The binder covers a patch of loops and adjoining helix on a bacterial cobalamin B12-binding domain-containing protein. This surface mixes glycine-containing loops and nonpolar side chains with several charged residues.

Target sequence: MGKSLNRPIRVLVAKVGLDGHDRGAKVIATSLRDAGMEVIYTGLRQTPEMVVNAALQEDVDAIGISILSGAHMTVFPKLIEIMKQKNLTNVLITGGGIIPEADVLKLKSIGVAELFSPGTAMATIVDYIQTWVVEHRNF

Starting minibinder, 79 residues: GSEEEAAPEAFAGQVLIKANQKLSLKEGVEMFIALLEIYDELSEEKDLKKFVKFLKKKGKKKQAKAFKKALKEVEKENQ

The predicted pose of the binder on its target:
């Protein structure tokens, strides 16, 4: 069955990328909601500063970035930098997109927990978030 | 992974990857924010030259140079 927690997991889902399409991010948000999570979808064209500010305002457990290729080595390091500056700690940083494997390894080394390829099953993403949050945050 | 005939956003992504290799994090963030400002005017690969002009207009000369060079390199690779 699904995981039972003292409260719903809160996930910020943000589209940070080159195009104006949010179909994939909306599908992810819907899947997370179907699994019982509270999802805050910030919309398109988010800057790292906007994402961190929303995460603080909503007191989220996780930040999921839907990113198209090219911006990942800019967005994720800057996001982590701002989070440190604002003392936003112990929040899951994850995301998905077309990202070269070497860059995935670099991003994981600086604090990104996991990056999913476009073909990853939604159940895998849901399970990862649930497992990480239960292990790293007090519920 | 995408195929060799990837969508136009994959082309722009290749250019950004190469351009960012020559830029600091601060410079890359400035370029990314500028891209978000002009994004609606960039619907095709040929429109990426407009972004170079936009970066120069905003005084982001290093980013403009890096992006222009990367654009030429990716165009040659796809030829």
């Amino acid at each position: 069955m699904g995981k039972s927690l003292n409260r719903p997991i809160r996930v910020l889902v943000a589209k940070v990328g080159l195009d104006g399409h949010d179909r994939g991010a909306k599908v992810i948000a819907t899947s997370l909601r179907d699994a019982g999570m509270e999802v805050i979808y910030t919309g398109l064209r988010q800057t790292p500063e906007m994402v961190v500010n929303a995460a603080l305002q909503e007191d989220v457990d996780a930040i999921g970035i839907s990113i198209l290729s090219g911006a990942h080595m800019t967005v994720f390091p800057k996001l982590i930098e701002i989070m440190k500056q604002k003392n936003l700690t112990n929040v899951l940083i994850t995301g998905g997109g077309i990202i070269p494997e070497a860059d995935v390894l670099k991003l994981k080394s600086i604090g990104v927990a996991e990056l999913f390829s476009p073909g990853t099953a939604m159940a895998t993403i849901v399970d990862y978030i649930q497992t990480w949050v239960v292990e790293h945050r007090n519920f | 992974g995408s195929e060799e005939e990837a969508a136009p956003e994959a082309f722009a992504g290749q250019v950004l990857i190469k351009a960012n290799q020559k830029l600091s994090l601060k410079e890359g963030v400035e370029m990314f924010i500028a891209l978000l400002e002009i994004y609606d005017e960039l619907s095709e690969e040929k429109d990426l030259k407009k972004f170079v002009k936009f970066l120069k207009k905003k005084g982001k000369k290093k980013q403009a140079k890096a992006f222009k060079k990367a654009l030429k390199e990716v165009e040659k690779e796809n030829q």

The binder's first helix lies along the target's L68 to H72 stretch. Its second runs from the target helix bearing T74 and K78 to the loops around L18 and R45. All structures here are computed, and each outcome is an assessment of the modelled interface, with nothing measured. Every step mutates the best design so far, called the reference, and only a variant that improves on it is carried forward.

Step 1. What does L16Q do in the binder's first helix?

Prediction: The mutation is predicted to be damaging. L16 rests against target G70, whereas the glutamine variant cannot be placed on the target with confidence. A polar amide probably pays a price for shedding water here that leucine avoids.

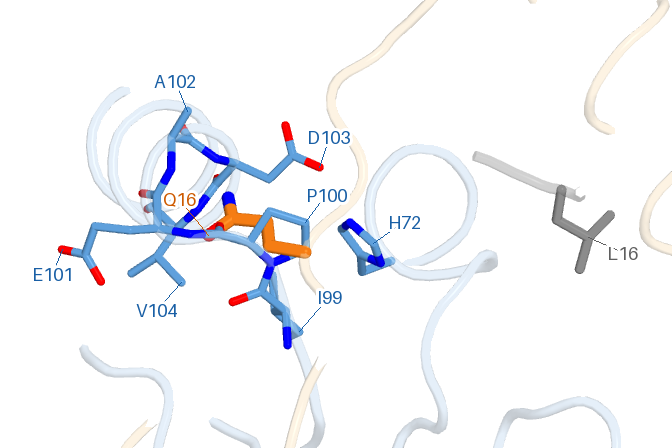
L16Q overlaid on the reference pose, with the old side chain gray, the new one orange and target residues, including H72, P100 and D103, blue. Throughout, dashed lines are the polar contacts of just the one model drawn; some don't hold up in repeat predictions, and the text doesn't count them.

Step 2. How do V29R and L36H fare together in the second helix?

Prediction: This pair is expected to be damaging. In the reference, V29 touches target T74 and K78, and L36 lies against target R45. The variant has no reliable docking arrangement. Arginine may be repelled by K78, and histidine may replace leucine's nonpolar surface poorly, but their effects cannot be separated.

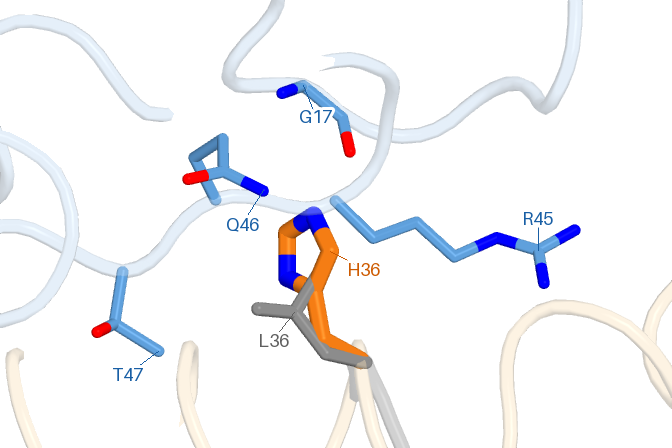
L36H overlaid on the reference pose, near target R45, Q46 and T47.

Step 3. What follows from L36Y alone?

Prediction: Tyrosine is predicted to be damaging here. Leucine's contact with target R45 gives way to an uncertain complex, which suggests that the site suits a compact aliphatic side chain better than a large ring.

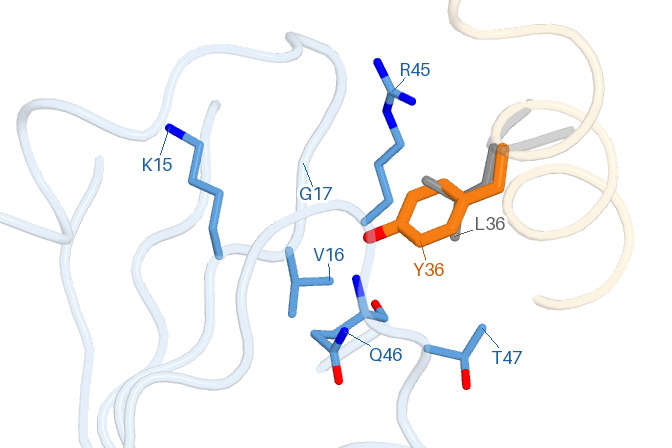
L36Y overlaid on the reference pose, beside target G17, R45 and Q46.

Step 4. What happens with I17M in the first helix?

Prediction: The change is predicted to be tolerated, with no real gain, so isoleucine stays. I17 contacts target G70 and H72, while methionine contacts S69 and G70. One nonpolar contact seems to be traded for another of similar worth.

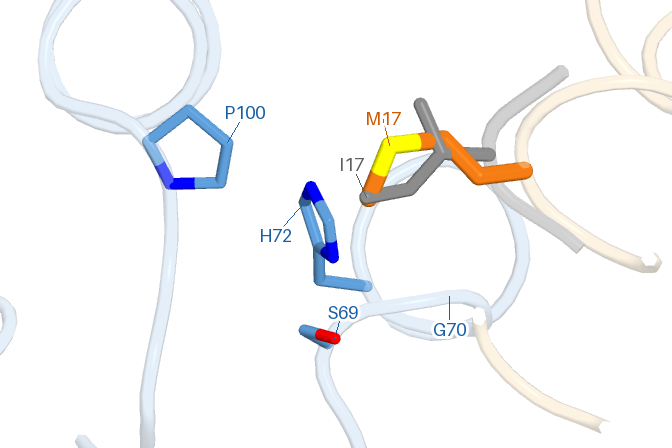
I17M with target S69, G70, H72 and P100.

Step 5. How does the binder respond to G13A and F32Y, one in each interface helix?

Prediction: Together they are modelled as tolerated, and the reference stands. Alanine settles against target S69, which glycine only grazes. Tyrosine keeps the F32 contacts with target V16, A71 and V75, touches G17, and hydrogen bonds to the backbone of G17 and Q46. However, binder L16 loses its contact with target G70, and binder N20 its hydrogen bond to that residue's backbone. The gains and losses may cancel.

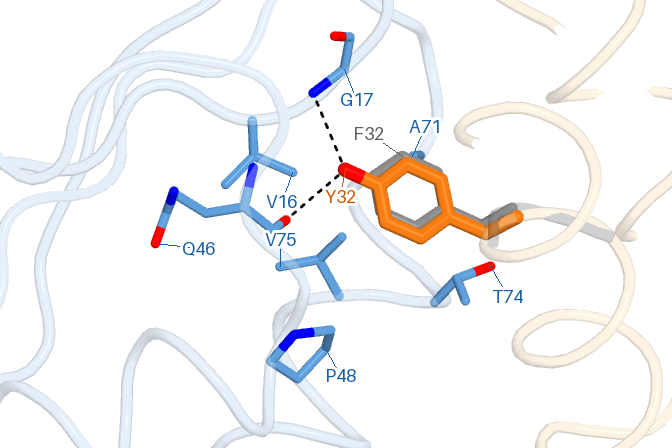
F32Y among target V16, G17, Q46, A71 and V75.

Step 6. What is the effect of F32Q?

Prediction: A damaging effect is predicted. Phenylalanine sits among the target's nonpolar V16, A71 and V75, and with glutamine no dependable complex emerges. The smaller, polar side chain presumably covers this hydrophobic patch less well than an aromatic ring.

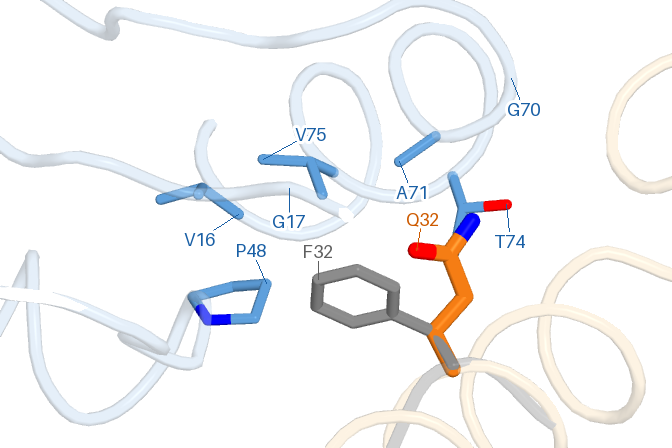
F32Q overlaid on the reference pose, with target V16, A71 and V75.

Step 7. How does G13Q compare with the reference?

Prediction: Glutamine is computed to be damaging. G13 only brushes target S69 and G70, and the variant's placement is uncertain. Since alanine is accommodated in step 5, there may be room beside this loop for a methyl group but not for a long polar side chain.

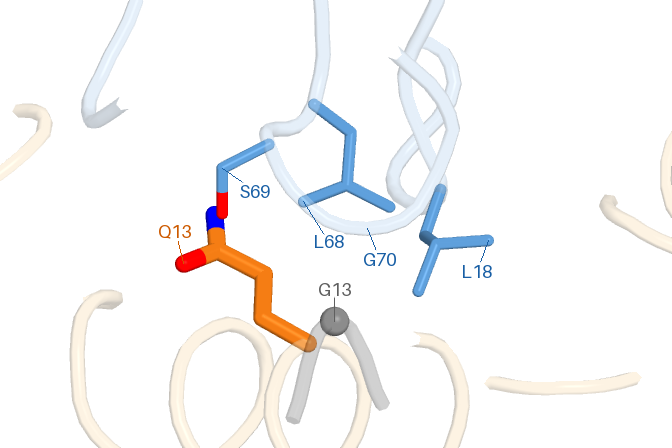
G13Q beside target L18, L68, S69 and G70.

Step 8. What comes of S2D with A12L in the first helix?

Prediction: The pair is predicted to be advantageous, and both mutations enter the reference. Neither serine nor aspartate at position 2 keeps steady contact with the target. A12 skims target L18, and leucine skims both L18 and L68. Such faint contacts do not explain the gain, and neither mutation can be credited alone.

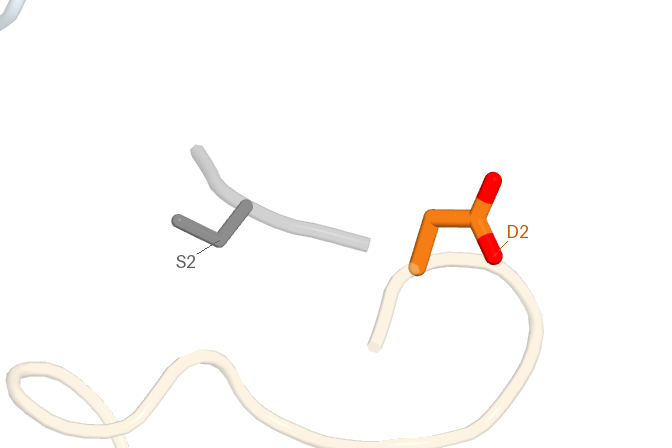
S2D with the old binder overlaid on the new pose and no target residue near enough to draw.

Step 9. What do L35F and Y39T do in the second helix?

Prediction: They are expected to be damaging. L35 leans on target L18, and Y39 on L18 and D19, but the variant finds no convincing position. Threonine may be too short to reach this loop, or phenylalanine may crowd it.

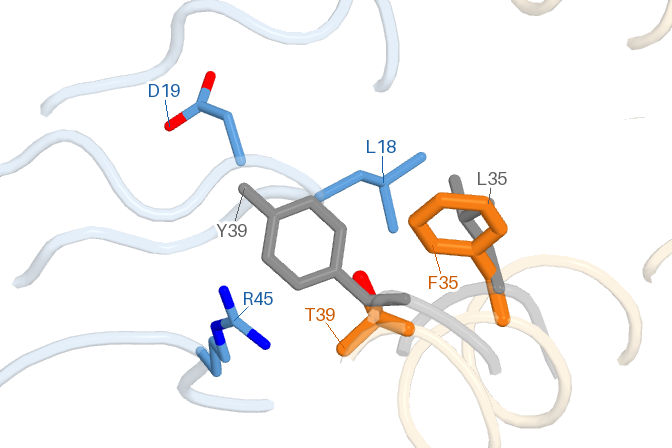
L35F and Y39T with target L18, D19 and R45.

Step 10. What is the result of L25H, toward the start of the second helix?

Prediction: The mutation is predicted to be severely damaging. Leucine lies on T74 and P77 of the target helix, and with histidine the binding arrangement becomes unreliable. A threonine methyl group and a proline ring offer a nonpolar surface, probably a poor match for a flat, polar imidazole.

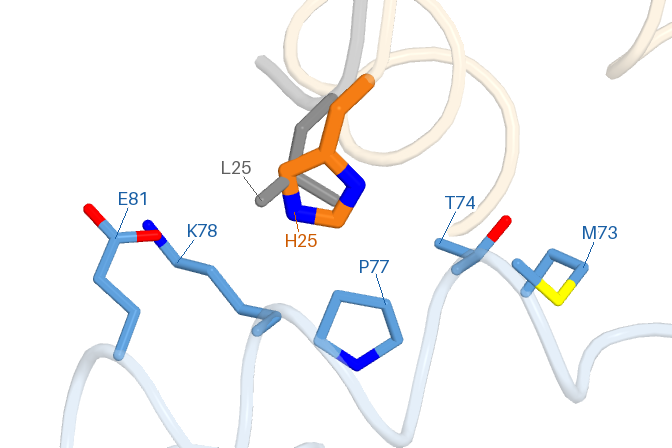
L25H near target T74, P77 and K78.

Step 11. How does I17Y fare?

Prediction: Tyrosine is predicted to be advantageous and is carried forward. Where isoleucine touches target G70 and H72, tyrosine lies against H72 and D103 and hydrogen bonds to D103. Binder L12 and F32 also gain contact with target L18. A long ring tipped with a hydroxyl can engage a carboxylate as neither isoleucine nor methionine can, which may explain the gain.

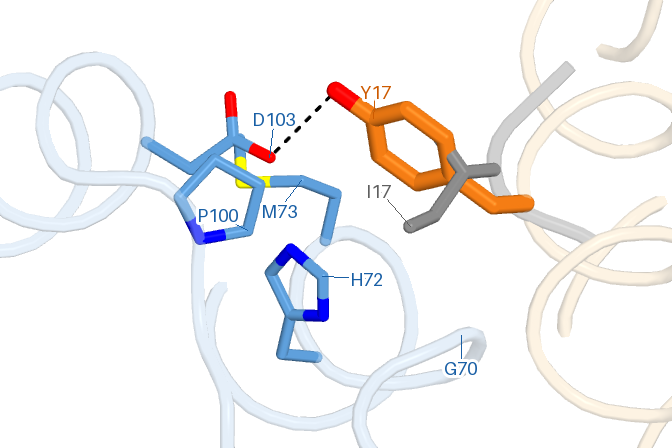
I17Y with target G70, H72 and D103.

Step 12. What does the charge reversal K26D do in the second helix?

Prediction: An advantageous effect is predicted, so D26 joins the reference. Lysine has no lasting target contact, whereas aspartate forms a salt bridge with target K78. That attraction appears to outweigh both the nearby negative charge of target E81 and the loss of binder F32's contact with target L18.

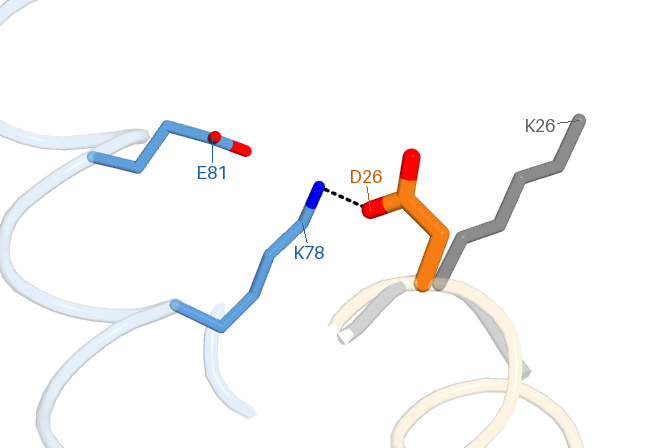
K26D with target K78 and E81.

Step 13. What happens when the first helix takes P8F and L16F?

Prediction: The combination is modelled as advantageous and becomes the reference. Position 8 has no stable target contact before or after. At position 16, leucine's contact with target G70 gives way to a ring resting on L18 and A71. Elsewhere, binder E5 gains a hydrogen bond to target H21, and binder F32 adds target G17 and L18. Broader hydrophobic packing is a plausible cause, but removing a proline may also steady the helix, so the credit cannot be assigned.

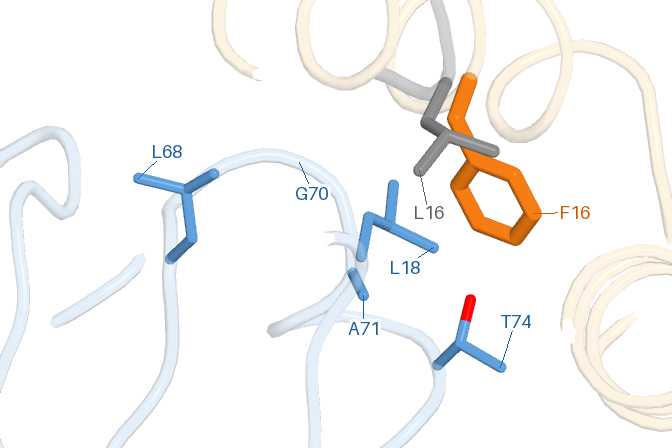
L16F among target L18, G70 and A71.

Step 14. How do F16H and L25F act together?

Prediction: They are predicted to be severely damaging. H16 still touches target L18 and A71, and F25 still touches T74, P77 and K78. Binder F32 and L36 even add contacts with target T74 and T47, respectively. However, binder Y17 stops packing against target D103, and binder D26 loses its K78 salt bridge along with its closeness to E81. Histidine's polarity and phenylalanine's bulk may both hurt, even though their neighbours are unchanged.

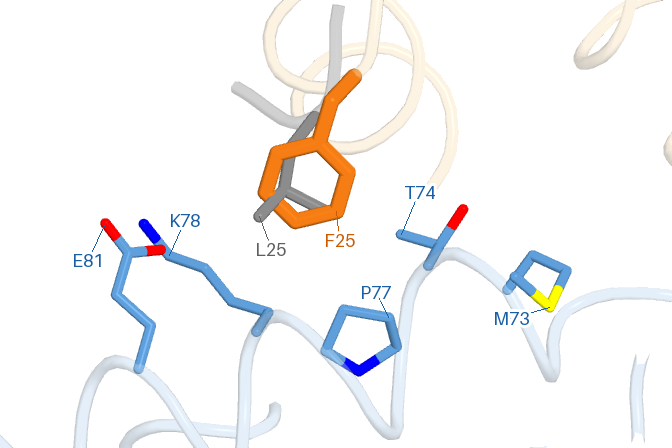
L25F beside target T74, P77, K78 and E81.

Step 15. What does F32E do?

Prediction: The expected effect is severely damaging. F32 now touches target V16, G17, L18, A71 and V75, and the glutamate variant yields no trustworthy complex. As with glutamine, the ring is lost, and burying a charge in this nonpolar site probably adds a further cost.

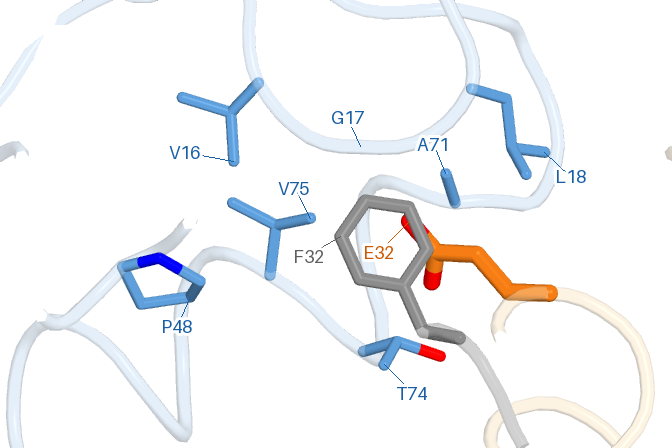
F32E among target V16, G17, L18, A71 and V75.

Step 16. How do E5H and E9H, early in the first helix, compare with the reference?

Prediction: The pair is predicted to be tolerated without improving matters, so both glutamates stay. H5 still touches target H21 but loses the hydrogen bond to it. H9 keeps contact with target D19, removes the pairing of like charges there and hydrogen bonds to the L18 backbone. Binder Y39 gains a hydrogen bond to the D19 backbone. These exchanges seem to balance.

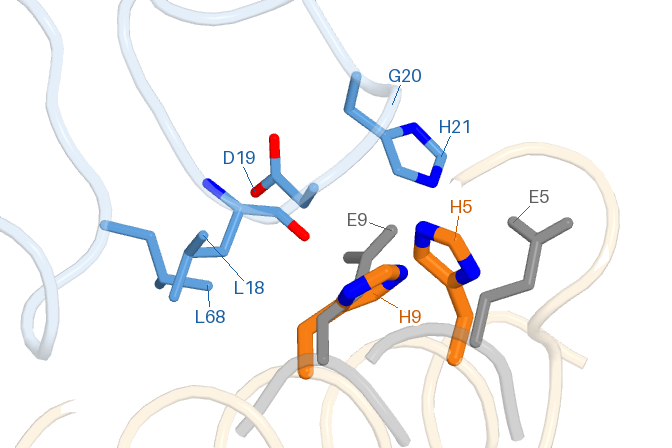
E5H and E9H with target L18, D19 and H21.

Step 17. What is the effect of F16H alone?

Prediction: Histidine is predicted to be damaging, and F16 stays. The new ring keeps target A71 but loses L18. Binder L36 picks up contact with L18, while binder Y39 ceases to pack against target D19. Together with L16Q, this suggests that position 16 needs a nonpolar side chain. The larger loss in step 14 implies that L25F does harm of its own there.

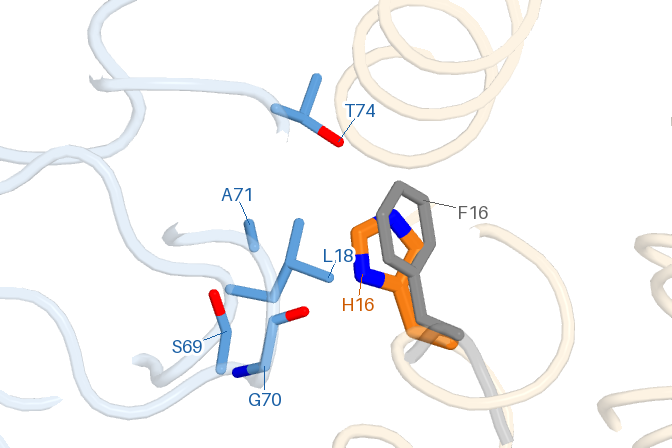
F16H near target L18, G70 and A71.

The best design is the reference from step 13, carrying S2D, P8F, A12L, L16F, I17Y and K26D. It is predicted to be far better than the start, and its interface is modelled with confidence.

Final sequence: GDEEEAAFEAFLGQVFYKANQKLSLDEGVEMFIALLEIYDELSEEKDLKKFVKFLKKKGKKKQAKAFKKALKEVEKENQ

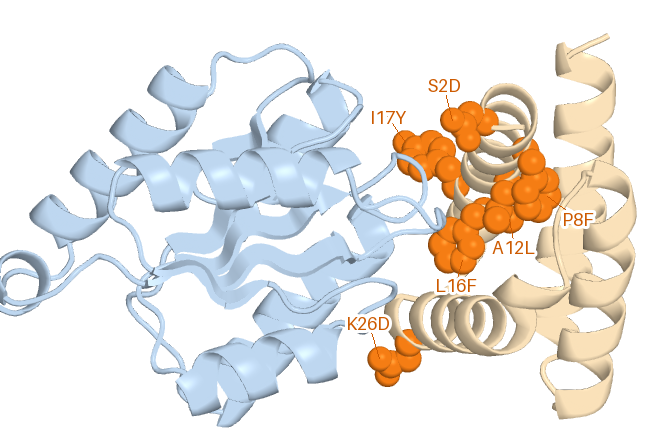
The whole final complex, with the target pale blue, the binder pale orange and side chains that differ from the start as orange spheres.

Against this target, the predictions favor a hydrophobic centre, with an aromatic ring at binder position 32 over target V16, A71 and V75, and a nonpolar residue such as phenylalanine at 16 against target L18 and A71. Around it, they favor keeping binder L25 and V29 on the target helix, L12, L35 and Y39 on target L18, and L36 on target R45, although positions 12, 29, 35 and 39 are varied only in pairs.

At the rim, they favor tyrosine at 17 to hydrogen bond with target D103 and aspartate at 26 to pair with target K78. Binder N20 and D40 add a hydrogen bond to target T74 and a salt bridge with R45, respectively, but their importance is untested. Positions 5 and 9 accept a pair of glutamates or a pair of histidines. The predictions disfavor glutamine or histidine at 16, glutamine or glutamate at 32, a long side chain such as glutamine at 13, and rings in place of leucine at 25 or 36.